# Side-chain requirements for a minibinder against the antitoxin HicB

The target was the antitoxin HicB, with the sequence: MTNYAVDAEHTGKWWVLQCREFPGAITQVRRLDQADQIVEAISFVSGDSPDTITVTVQPRLPDELGALISTAQAQRQRARELEASAARDLTRGARELVAHGLSQRDAAVILGVSHQRVHQLVTADALSTG

The starting design was a 75-residue minibinder: SKETMDILNFIDNTLDEMIHGLNQLLNALRKAAKASGGETKKIILELADFTVSEIEKLMAAKRAVRAAKEEEARQ

Folding the sequences together gives this model.
Amino acid sequence: MTNYAVDAEHTGKWWVLQCREFPGAITQVRRLDQADQIVEAISFVSGDSPDTITVTVQPRLPDELGALISTAQAQRQRARELEASAARDLTRGARELVAHGLSQRDAAVILGVSHQRVHQLVTADALSTG
Amino acid sequence: SKETMDILNFIDNTLDEMIHGLNQLLNALRKAAKASGGETKKIILELADFTVSEIEKLMAAKRAVRAAKEEEARQ
């Protein structure tokens, strides 16, 4: 398996893809998820079998768009991390309330979730230390 | 000006059409090379190399037109 770097530039209607290691491997696609279409051009130029070729696409973006997208991606990642942390805290809270003698229904009222959700939190992965 | 922007848009669109046509030609040349041998194949591969070079030049021109459009939009 050989992985090739592929530069991608949007020209209005198309993405023009060009293999960095083999510049003669150029193709156009409508969407970046079609980038594997350059594999045949790379195979032709390199002599490698298409089955042995993988690509990593590196889009060319204006600096201001690149910064905006990086910020959005970082914010999305932070939100995922906060969601995971909140789920862990909710599980710990539900288990502690029940361990202190509260019913699952009372724990649900306190935590602001459904009784079914509390049941899931205290029984699912119960052997897993959190 | 509006006239300048209209000219830049025309050039930009024309370059896009030329790049697309050259990409279609390159695809055809690769297919022809696979079906050819000897001196014929060599000539087709040389034309493919030339076609790649022309695509690269047109891509550079497209970048220059885009930069000019951005400068005009700020005026």

The site on HicB spanned strands bearing Glu9, Val16, Gln18, Ile26 and Gln28, the loops from Thr11 to Trp14 and from Pro23 to Ala25, and a helix presenting Glu40, Ala41 and Phe44. The binder laid two helices against this surface.

Every structure and binding effect described here was a computational prediction, not a measurement. Each mutant was compared with the parent sequence, meaning the best design at that point, and a swap was carried forward only where stated.

## The two ends of the interface

The R30G swap removed a helix 1 arginine that hydrogen-bonded to the backbone of target Gly24 and Ile26 and lay against Ala41 and Phe44. In the prediction, this mutant behaved as a severely compromised binder, and it could not be placed reliably on HicB. The arginine probably tied together polar backbone groups and a neighbouring nonpolar surface. Glycine can do neither, and may also have destabilised the helix.

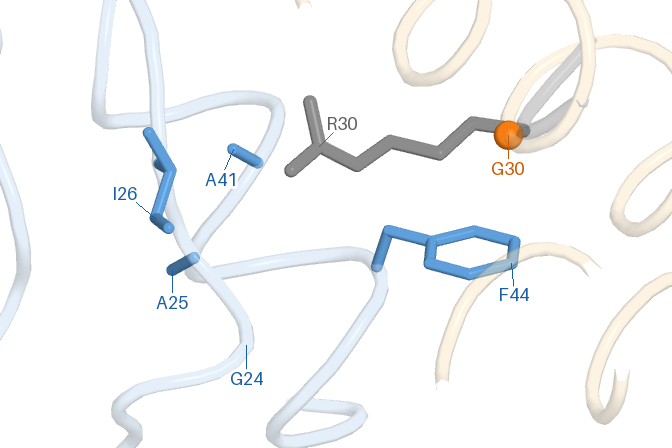
R30G overlaid on the parent pose near target Gly24, Ile26, Ala41 and Phe44, with the old side chain in gray, the new residue in orange and target residues in blue. In every panel, a dashed line is a polar contact in that particular model; some don't hold up in repeat predictions, and the text doesn't count them.

At the opposite end, R63F replaced a helix 2 arginine that formed a salt bridge with target Glu9 while resting against the similarly charged Arg60. When it was introduced into the parent sequence, predicted binding was essentially unchanged. The phenylalanine still touched Glu9, and binder Glu70 no longer lay near target Glu64. Relief of charge repulsion may have offset the lost salt bridge.

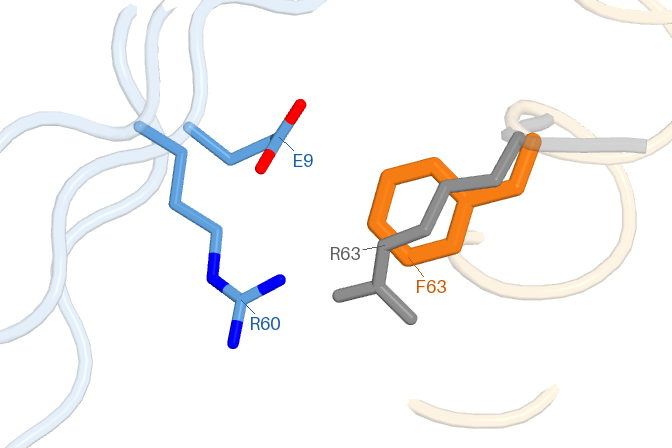
R63F beside target Glu9 and Arg60.

## The target loops and adjoining strands

The D16H swap altered a helix 1 aspartate that hydrogen-bonded to target Thr11. After this change, the binder was expected to bind far more loosely, and no dependable bound structure emerged. A bulkier, largely neutral ring was presumably a poor substitute for a carboxylate beside this loop.

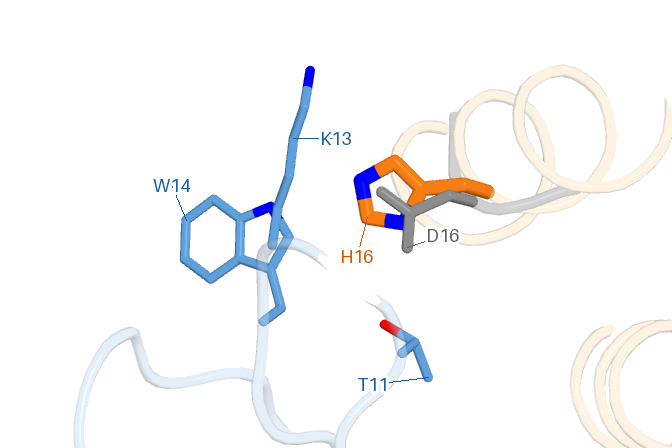
D16H superimposed on the parent pose, with target Thr11, Lys13 and Trp14.

On helix 2, V52N exchanged a valine that sat against target Gly24 and Ile26. The mutant's computed affinity appeared much lower than that of the parent sequence, and its position on the target was uncertain. Asparagine is similar in size to valine, so the likely cost was burying a polar amide against a nonpolar patch.

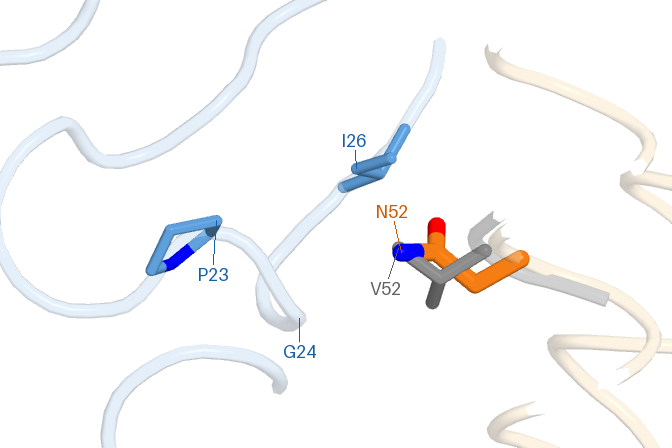
V52N laid onto the parent pose near target Pro23, Gly24 and Ile26.

With D16T, threonine took the place of the aspartate bonded to target Thr11. This mutant was modelled as a greatly impaired binder, without a trustworthy pose. Threonine can form hydrogen bonds, but it is short, uncharged and branched near the backbone, which suggested that polarity alone was insufficient here.

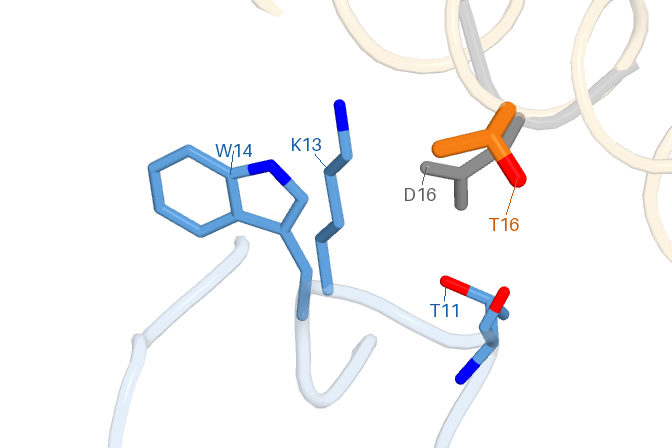
D16T overlaid on the parent pose beside target Thr11, Lys13 and Trp14.

The D16Y swap gave the same Thr11-facing position a tyrosine. Introducing it weakened predicted binding sharply and left the complex poorly defined. Its long aromatic side chain may have crowded the loop, and like histidine and threonine it lacked the negative charge.

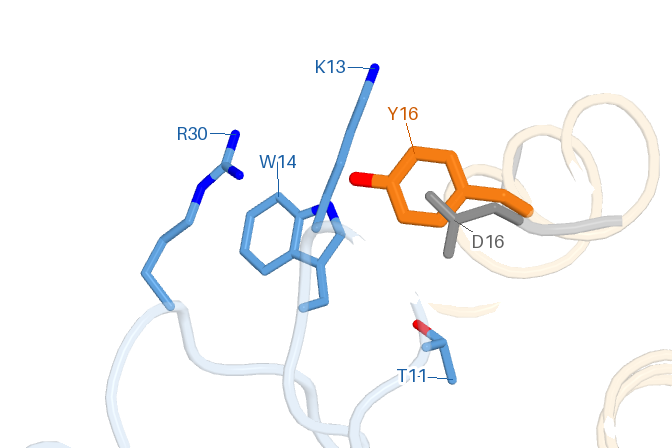
D16Y placed on the parent pose, with Thr11, Lys13, Trp14 and Arg30 of the target.

One helical turn along, H20N replaced a histidine that leaned on target Trp14 and hydrogen-bonded to Gln28. After the swap, the binder was predicted to hold the target much more weakly. No reliable contacts could be assigned. Asparagine can mimic some of histidine's hydrogen bonding, so the loss plausibly reflected its shorter reach or the absence of a ring against Trp14.

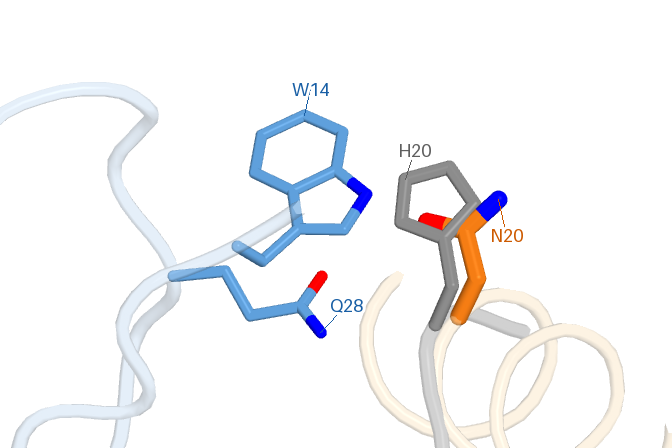
H20N superimposed on the parent pose next to target Trp14 and Gln28.

## The strand face and its borders

The E56A swap truncated a helix 2 glutamate that hydrogen-bonded to target Gln18. Modelled affinity seemed about the same as for the parent sequence. Alanine made no persistent contact with HicB, and binder Glu70 again lost its proximity to target Glu64. The glutamate apparently brought little net benefit despite its hydrogen bond.

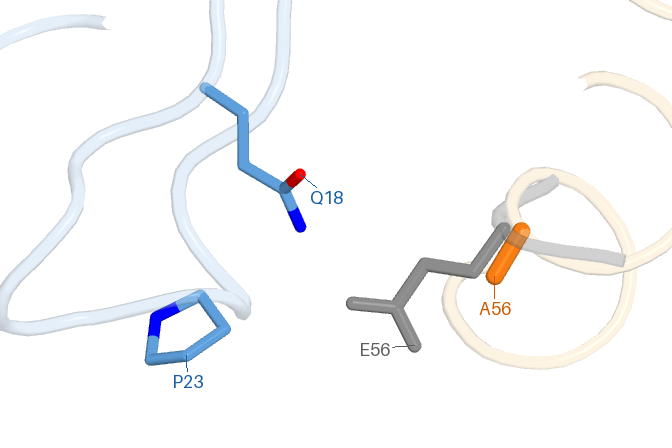
E56A with target Gln18 and Pro23.

In I19Y, tyrosine replaced a helix 1 isoleucine that only grazed target Val16 and Gln28. The mutant behaved computationally as a far poorer binder and had no well-defined placement. Light contact did not necessarily mean spare room: the larger ring may have held the helix away from the strands or disturbed the binder's own packing.

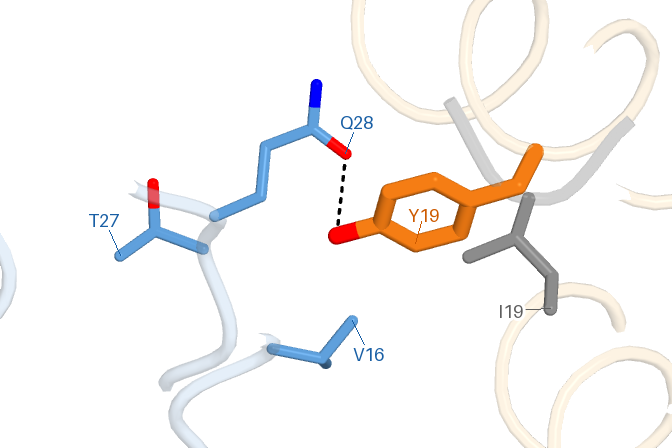
I19Y near target Val16, Thr27 and Gln28.

The M59A swap shortened a helix 2 methionine that stretched across target Glu9, Thr11 and Val16. When it was made in the parent sequence, predicted binding fell steeply, and the bound arrangement became uncertain. Alanine probably left unfilled the space that the long, flexible methionine had occupied.

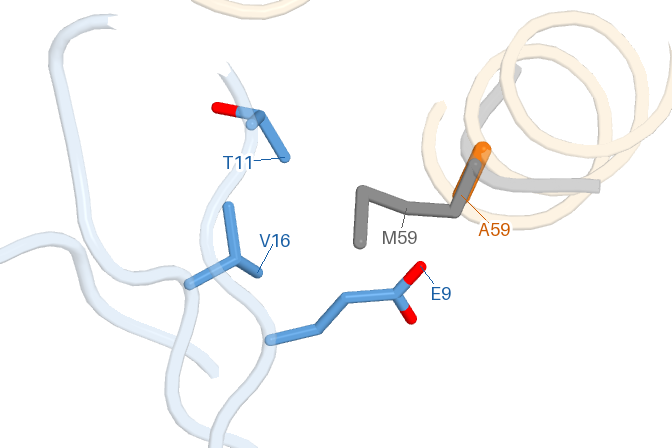
M59A laid onto the parent pose over target Glu9, Thr11 and Val16.

The R30H swap put histidine in place of the arginine that linked the backbone of target Gly24 and Ile26 with Ala41 and Phe44. Afterwards, the binder was expected to bind much less tightly, and no credible pose was obtained. Since both histidine and glycine fared badly, this position seemed to depend on arginine's reach and its hydrogen-bonding guanidinium group.

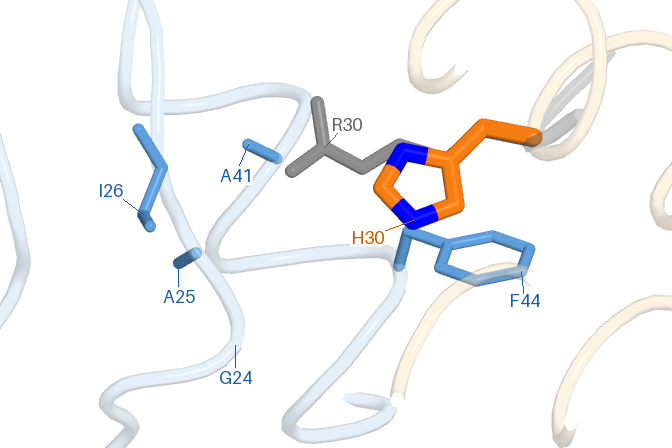
R30H overlaid on the parent pose among target Gly24, Ile26, Ala41 and Phe44.

In M59T, threonine replaced the methionine covering target Glu9, Thr11 and Val16. Computed affinity appeared far below that of the parent sequence, with no dependable model of the complex. Together with the alanine result, this suggested a need for a long, nonpolar side chain that a short polar one could not meet.

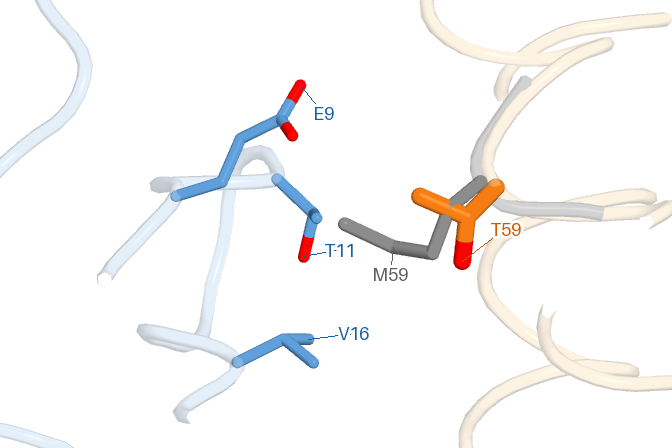
M59T superimposed on the parent pose, with target Glu9, Thr11 and Val16.

## The periphery and the polar contacts

The I43T swap changed a helix 2 isoleucine that had no lasting contact with HicB. This mutant behaved as an improved binder in the prediction and became the parent sequence. Binder Thr43 likewise made no steady contact with the target. The like-charge pairing of binder Glu70 with target Glu64 disappeared, but that had also happened without benefit in R63F and E56A. The contacts therefore did not explain the gain.

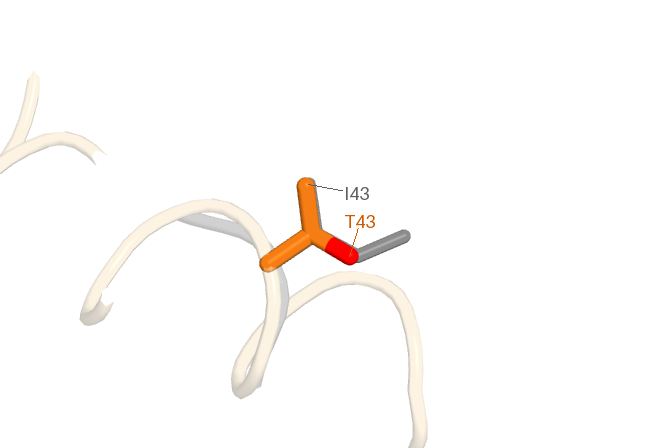
I43T, with no target residue near enough to be drawn.

On the Thr43 background, H20A removed the histidine ring that touched target Trp14 and bonded to Gln28. Its introduction greatly weakened predicted binding, and the mutant could not be positioned with confidence. Neither alanine nor asparagine had stood in for histidine, consistent with a need for ring packing and hydrogen bonding together, although their contributions were not separated.

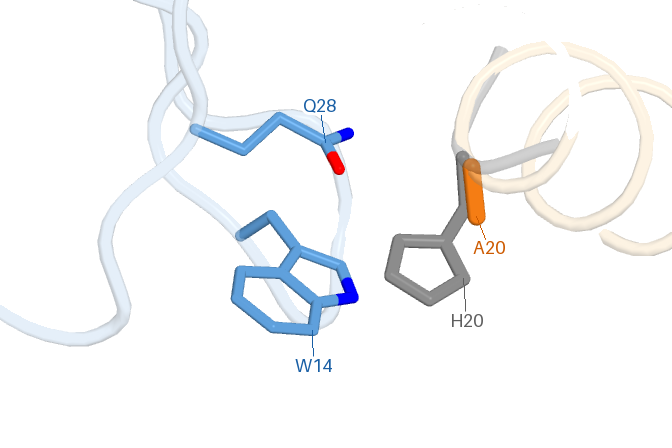
H20A placed on the parent pose beside target Trp14 and Gln28.

The D16E swap lengthened by one methylene the aspartate that, in the current parent sequence, rested against target Thr11. After this change, the binder was predicted to bind more tightly, and the swap was carried forward with I43T. Binder Glu16 hydrogen-bonded to Thr11 and to the backbone of Lys13 and Trp14, while lying along Thr11, Gly12 and Lys13. The extra length probably let the carboxylate reach backbone amides within the loop. A preference for an acidic acceptor would also account for the losses with histidine, threonine and tyrosine.

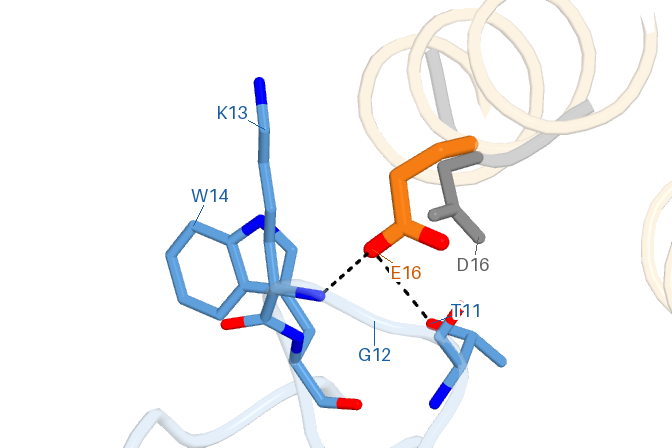
D16E at the target loop formed by Thr11, Gly12, Lys13 and Trp14.

With E56N, a shorter, neutral amide replaced the glutamate bonded to target Gln18. The mutant's modelled affinity appeared higher than that of the parent sequence, and this swap was also retained. Binder Asn56 kept the hydrogen bond to Gln18. One reading was that glutamate's charge or flexibility had cancelled the value of its bond: alanine removed both cost and benefit, whereas asparagine preserved the benefit.

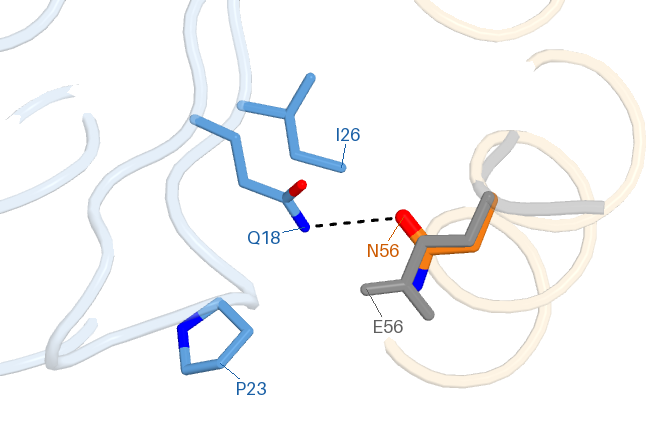
E56N with target Gln18, Pro23 and Ile26.

The N23F swap replaced a helix 1 asparagine that rested on target Gln28. The mutant was predicted to be roughly equivalent to the parent sequence and was not adopted. Phenylalanine spread over target Val16, Ile26, Thr27 and Gln28, but binder Glu16, Arg30 and Ile55 lost their packing against target Gly12, Ala41 and Ile26, respectively. The local gain was probably balanced by a poorer fit elsewhere.

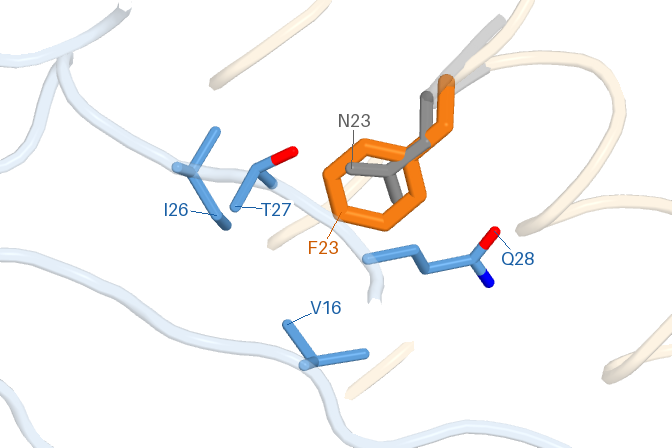
N23F against target Val16, Ile26, Thr27 and Gln28.

## The interface as a whole

The best design combined D16E, I43T and E56N: SKETMDILNFIDNTLEEMIHGLNQLLNALRKAAKASGGETKKTILELADFTVSEINKLMAAKRAVRAAKEEEARQ

It was predicted to bind far better than the starting design, and its interface was modelled with confidence. That model also showed a salt bridge from binder Lys34 to target Glu40, which could not be assigned to any one swap.

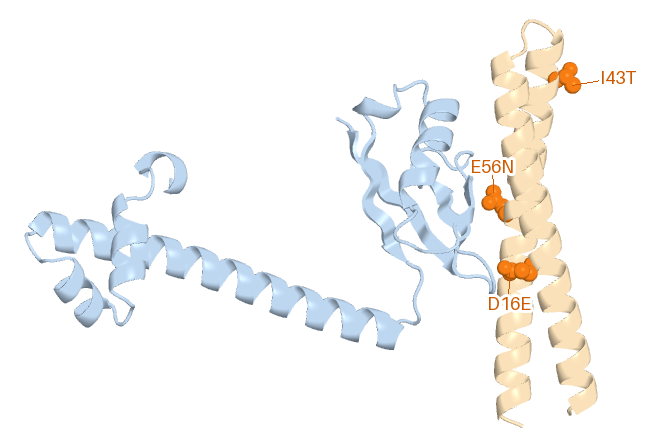
The final complex, with HicB in pale blue, the binder in pale orange and the side chains that differ from the start as orange spheres.

The predictions favoured a binder that met the exposed backbone of HicB with long, charged side chains: glutamate at binder position 16 for the Thr11 loop, and arginine at 30 for Gly24 and Ile26. They also favoured histidine at 20 against target Trp14 and Gln28, nonpolar valine at 52 against Gly24 and Ile26, and methionine at 59 across Glu9, Thr11 and Val16. A neutral amide was preferred at 56, opposite target Gln18, and threonine at 43 for reasons that remained unclear. Binder Ala33, Lys34 and Leu45 surrounded target Phe44 but were not varied, while positions 23 and 63 accepted phenylalanine without gain. On this computed evidence, the changes to avoid were removing the carboxylate at 16, shortening the side chains at 20, 30 or 59, making 52 polar, and placing a bulky aromatic ring at 19.